A minibinder against a NifX family protein from Carboxydocella

The starting design was a 63-residue minibinder that paired a short strand with a strand of its target and laid its first helix alongside. The target was a predicted Fe-Mo cluster-binding protein of the NifX family from Carboxydocella, or possibly one domain of it. All structures and changes in binding described here were computed, not measured.

Target sequence: MIKKFAVASSDGKVINQHFGRAGKFYIFEVVDEGYKLVDIRANRPPCPVSTGDESLMDQTIELISDCQLVLAVRIGLGALTKLKQKGIKGIWALGPMVAETFDHYLGQCEKDG

Starting design: SHFFGYYIIIDFSKIPENMTDRHFDLLWRFLKGQKLSDSEYRELKRFVEENPKVFPEVLKMMQ

Binder Ile8 and Ile10 made backbone hydrogen bonds to target Leu94 and Trp92. Binder Phe12, Phe24, Leu27, Trp28 and Leu31 gathered around that tryptophan, while binder Ile15 lay against target Leu77 and Leu80. Each binder mutant was made from, and compared with, the best design so far.

Ile9Val/Asp11Gly came out behind in the prediction. On the binder's strand, Ile9 had touched target Tyr105, and Asp11 had formed a salt bridge with target Lys89. The mutant could not be placed reliably, but glycine cannot make that bridge and may have loosened the strand.

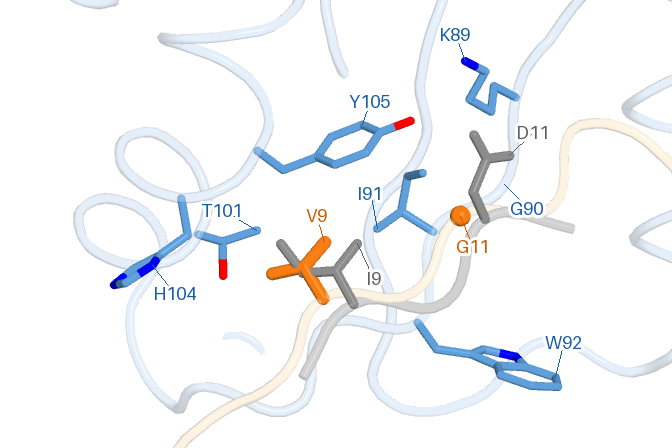
Ile9Val/Asp11Gly near target Lys89, Ile91 and Tyr105, with old side chains gray, new ones orange and target residues blue. Here and below, any dashes link polar atoms that lie close in one sampled model; the text follows the consensus of the predictions, so the two can differ.

Ile9Tyr/Ile10Met was predicted to be tolerated, without a gain, and was not kept. These strand isoleucines had rested on target Tyr105 and Trp92. The mutant's placement was uncertain, so whether the larger side chains took over those contacts is unknown.

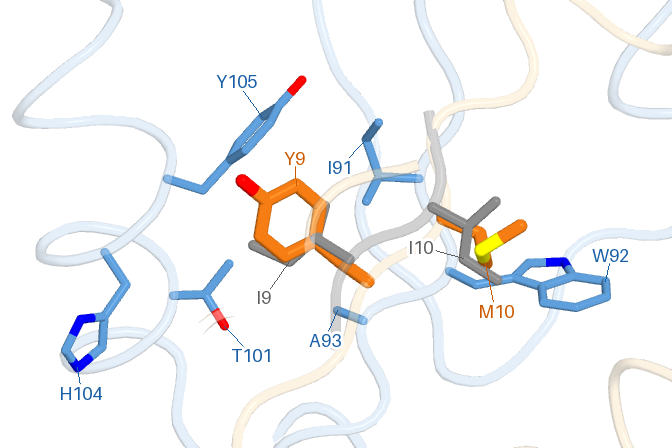
Ile9Tyr/Ile10Met beside target Trp92 and Tyr105.

Phe12Met/Lys14Asn, in the loop after the strand, brought a predicted gain and was carried forward. Met12 kept the ring's contacts with target Leu80 and Trp92 and added a backbone hydrogen bond to target Gly90. Asn14 grazed target Lys84, where lysine, perhaps repelled by the like charge, had made no lasting contact. Binder Ile9 also gained packing, although Tyr7 lost its hydrogen bond to target Glu100. Neither mutation was tested alone.

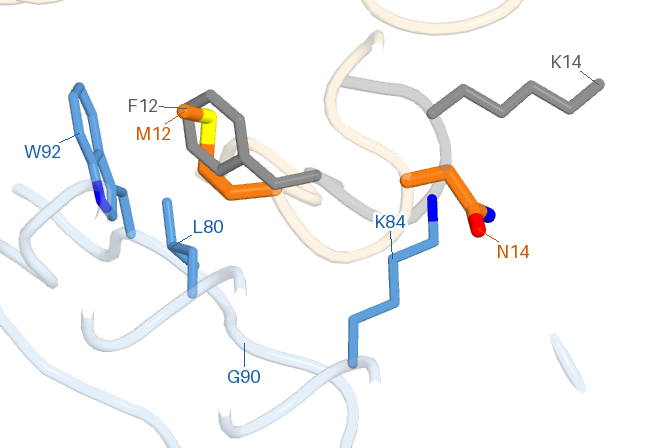
Phe12Met/Lys14Asn with target Leu80, Lys84, Gly90 and Trp92.

Asp38Glu left predicted affinity about level and was set aside. Neither acid, on the binder's second helix, made lasting contact with the target.

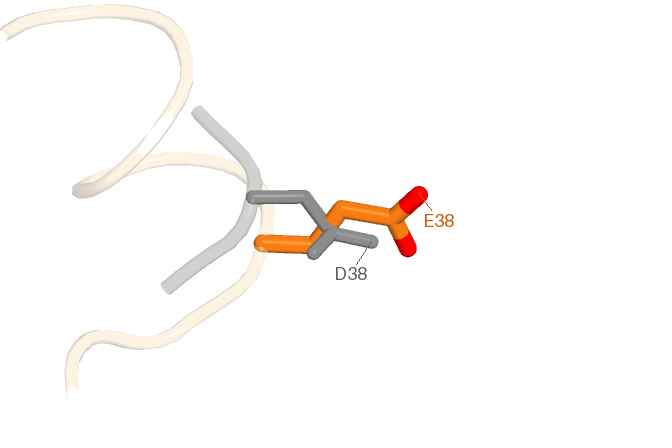
Asp38Glu, with no target residue near enough to draw.

Asp11Ile/Leu31Thr was predicted to be very damaging. Binder Asp11 had by then been hydrogen-bonded to target Tyr105, and Leu31, on the first helix, had leaned on target Trp92. No dependable complex emerged, so either the missing polar group or the smaller greasy surface could have been responsible.

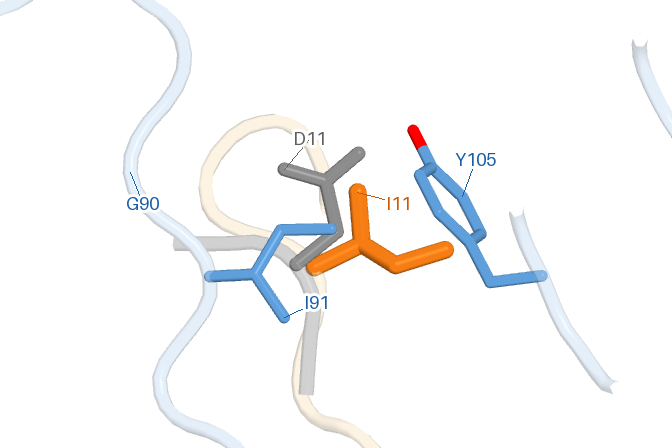
Asp11Ile next to target Ile91 and Tyr105.

Asp11His/Ser13Ala gave a large predicted loss. Besides replacing the same aspartate, it changed a loop serine that had touched target Lys89 and bonded through its backbone to target Gly90. The binding geometry was unresolved, though the end of the paired strand may need small polar residues.

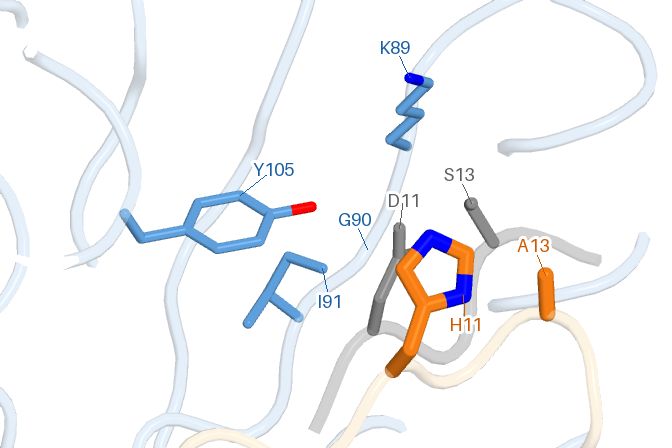
Asp11His/Ser13Ala near target Lys89, Gly90 and Tyr105.

Leu27Met was predicted to be harmless but no improvement, and leucine stayed. Both side chains reached from the first helix to target Trp92, suggesting that either hydrophobic shape served.

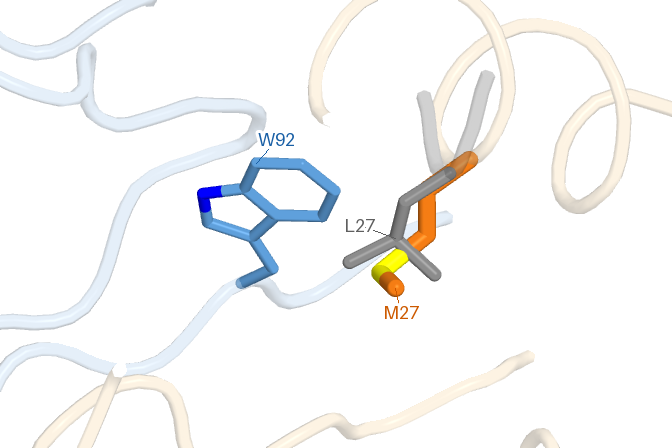
Leu27Met beside target Trp92.

With Phe24Ala, predicted affinity was much higher, and this became the best design so far. The ring on the first helix had contacted target Arg74, Gly76, Leu77, Leu80 and Trp92, whereas alanine touched only Leu77. Binder Met19 now reached target Leu77, and binder Tyr7 gained contact with target His104. For all its contacts, the ring had probably kept the binder from seating well.

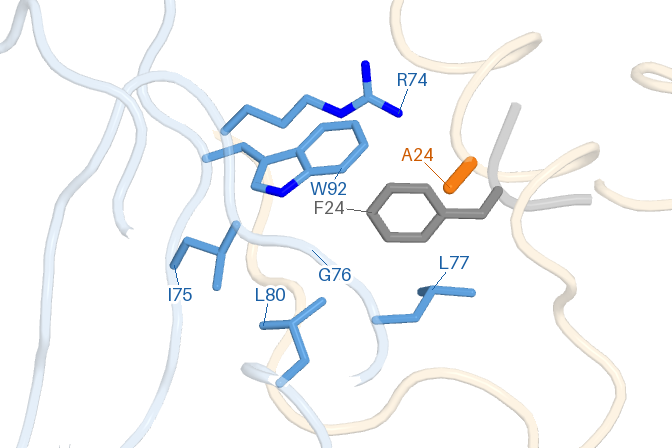
Phe24Ala among target Arg74, Leu77, Leu80 and Trp92.

Met12Phe/Ala24Phe, restoring both original rings, came out far behind in the prediction. Phe12 made the same contacts as methionine, including the bond to target Gly90. Phe24 spread over target Gly76, Leu77, Leu80 and Trp92 again, and binder Met19 lost target Leu77. Together with the preceding mutant, this pointed to position 24 as the likelier cause.

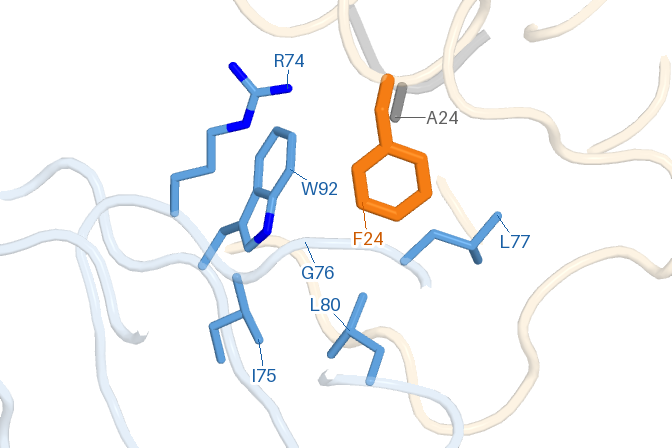
Ala24Phe among target Gly76, Leu77, Leu80 and Trp92.

Ile9Phe/Ala24Tyr was predicted to be very harmful. Phe9 added contacts with target Ala93 and His104, and Tyr24 hydrogen-bonded to target Arg74 and the backbone of target Ile75. These additions did not explain the loss, although it was consistent with bulk being unwelcome at binder position 24.

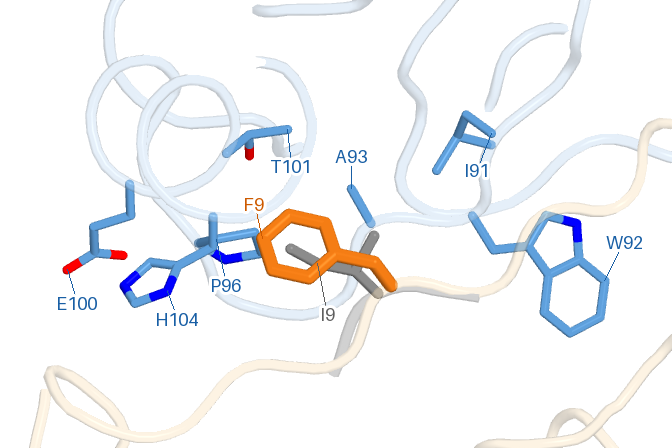
Ile9Phe near target Ala93, Pro96, Thr101 and His104.

For Met19Asp/Asp21Tyr, predicted affinity was much lower. Binder Met19, in a loop, had rested on target Leu77, which Asp21 on the first helix only brushed. The mutant had no trustworthy placement; a charge beside that leucine or a new ring nearby might each have been costly.

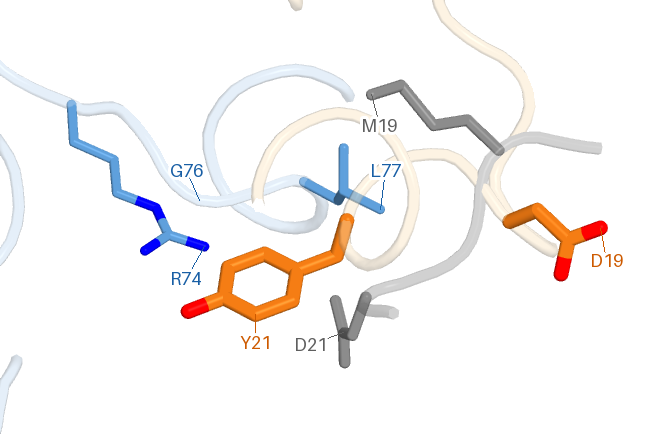
Met19Asp/Asp21Tyr laid onto the earlier design's pose, with target Arg74, Gly76 and Leu77.

Ile8Pro/Leu31Gly/Tyr41Phe came out ahead in the prediction, and all three mutations were kept. Pro8, just before the strand, retained the backbone bond to target Leu94 and added one to target Gly95. Gly31 gave up target Trp92 and only skimmed Leu94, while binder Ile10 gained packing on both. Position 41, on the second helix, stayed out of the interface. Proline may have stiffened the approach to the strand, but the credit could not be divided.

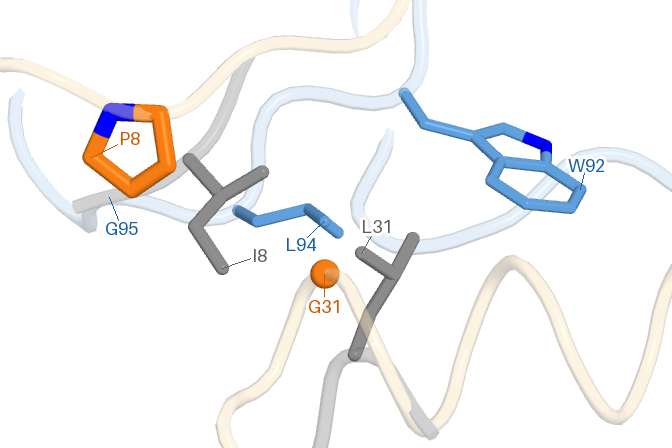
Ile8Pro/Leu31Gly with target Trp92, Leu94 and Gly95.

Ser13Ala/Thr20Tyr led to a large predicted loss. Of these binder loop residues, Ser13 had engaged target Lys89 and Gly90, and Thr20 had scarcely reached target Leu77. No reliable arrangement was found. Both mutants containing Ser13Ala fared badly, which cast suspicion on it without isolating it.

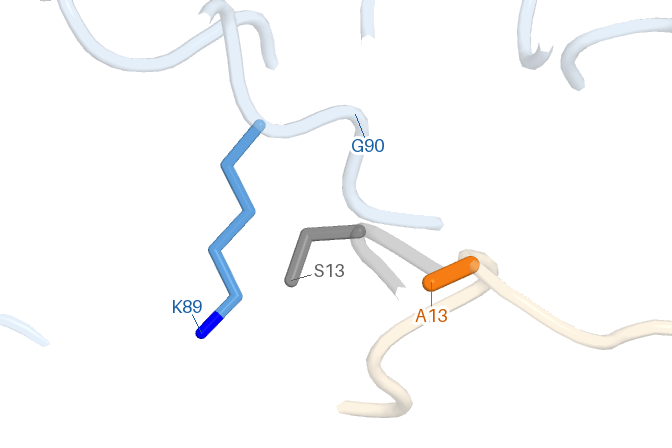
Ser13Ala beside target Lys89 and Gly90.

Tyr7Leu/Glu43Leu was predicted to be advantageous and was adopted. In the loop before the strand, Tyr7 had lain against target His104, whereas Leu7 only grazed target Leu94 and Gly95. Position 43, on the second helix, had no lasting contact either way. Binder Trp28 gained packing on target Leu94, so the benefit may have been indirect.

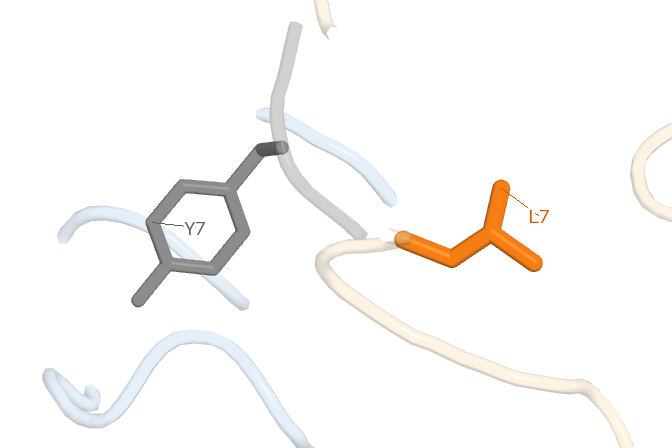
Tyr7Leu, with the old binder laid onto the new pose and no target residue near enough to draw.

Ala24Pro fell far behind in the prediction. Alanine had sat against target Leu77 and Trp92, and the mutant could not be positioned with confidence. Proline lacks the backbone amide hydrogen used in helices, so it plausibly distorted the first helix.

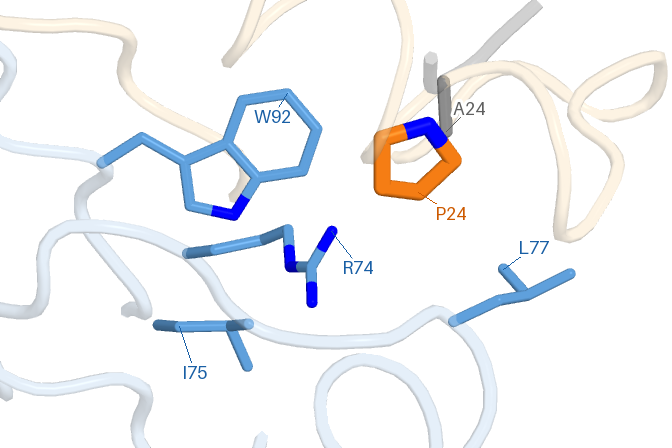
Ala24Pro near target Leu77 and Trp92.

Ile15Pro/Asn51His made little predicted difference and was not retained. Binder Ile15 had packed against target Leu80, while proline only brushed it and target Leu77. Position 51, also in a loop, remained out of contact. Close packing at position 15 seemed dispensable.

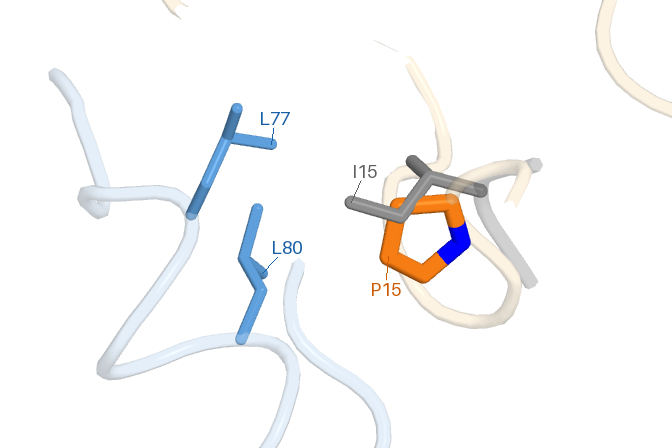
Ile15Pro beside target Leu77 and Leu80.

Ile9Gln/Trp28Phe lowered predicted affinity. On the strand, Gln9 traded packing on target Tyr105 for a hydrogen bond to target His104. On the first helix, Phe28 kept the tryptophan's packing partners but, lacking a ring nitrogen, lost its hydrogen bond to the backbone of target Val73. Binder Asn14 also lost its bond to target Lys84. Either mutation could have caused the decline.

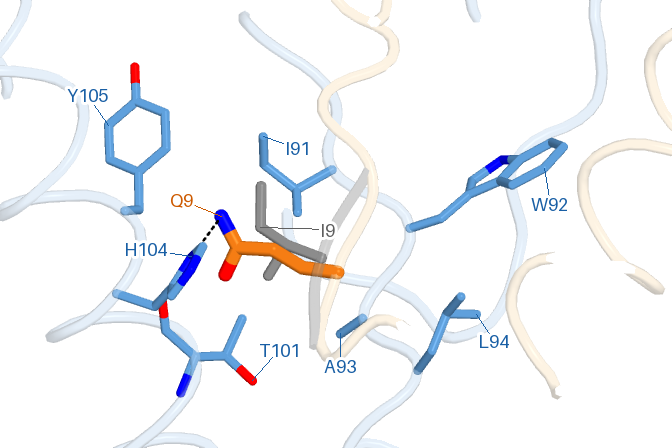
Ile9Gln with target Ile91, His104 and Tyr105.

The best design overall carried Tyr7Leu/Ile8Pro/Phe12Met/Lys14Asn/Phe24Ala/Leu31Gly/Tyr41Phe/Glu43Leu. It came out far ahead of the start in the prediction, with a confidently modelled interface.

Final design: SHFFGYLPIIDMSNIPENMTDRHADLLWRFGKGQKLSDSEFRLLKRFVEENPKVFPEVLKMMQ

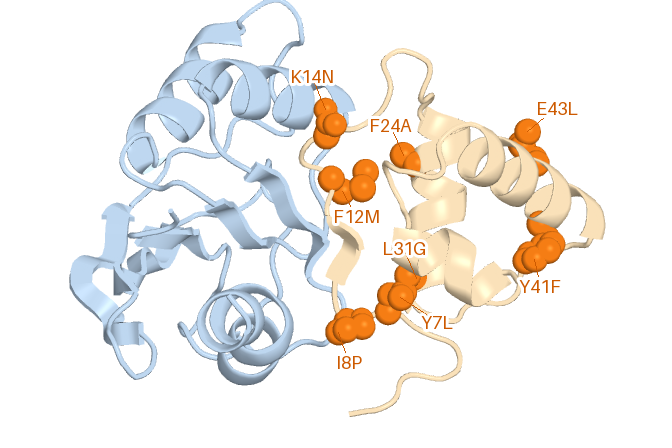
The whole final complex, with the target pale blue, the binder pale orange and side chains that differ from the start as orange spheres.

The predictions favored a binder whose residues 8 to 13 paired, backbone to backbone, with the target between Gly90 and Gly95. In the best design, that segment offered hydrophobic Ile9 to target Ile91 and Tyr105, polar Asp11 to target Tyr105, and small Ser13 beside target Lys89. Hydrophobic binder residues at 10, 12, 27 and 28 surrounded target Trp92, with Trp28 also bonding to the backbone of target Val73, while binder Met19 covered target Leu77.

The clearest preference was for a small, helix-compatible alanine at binder position 24, where aromatic rings and proline were disfavored. Less certainly, because the mutations came in pairs, the predictions argued against replacing binder Asp11, Ser13, Met19 or Trp28. Extra contacts alone did not ensure higher predicted affinity.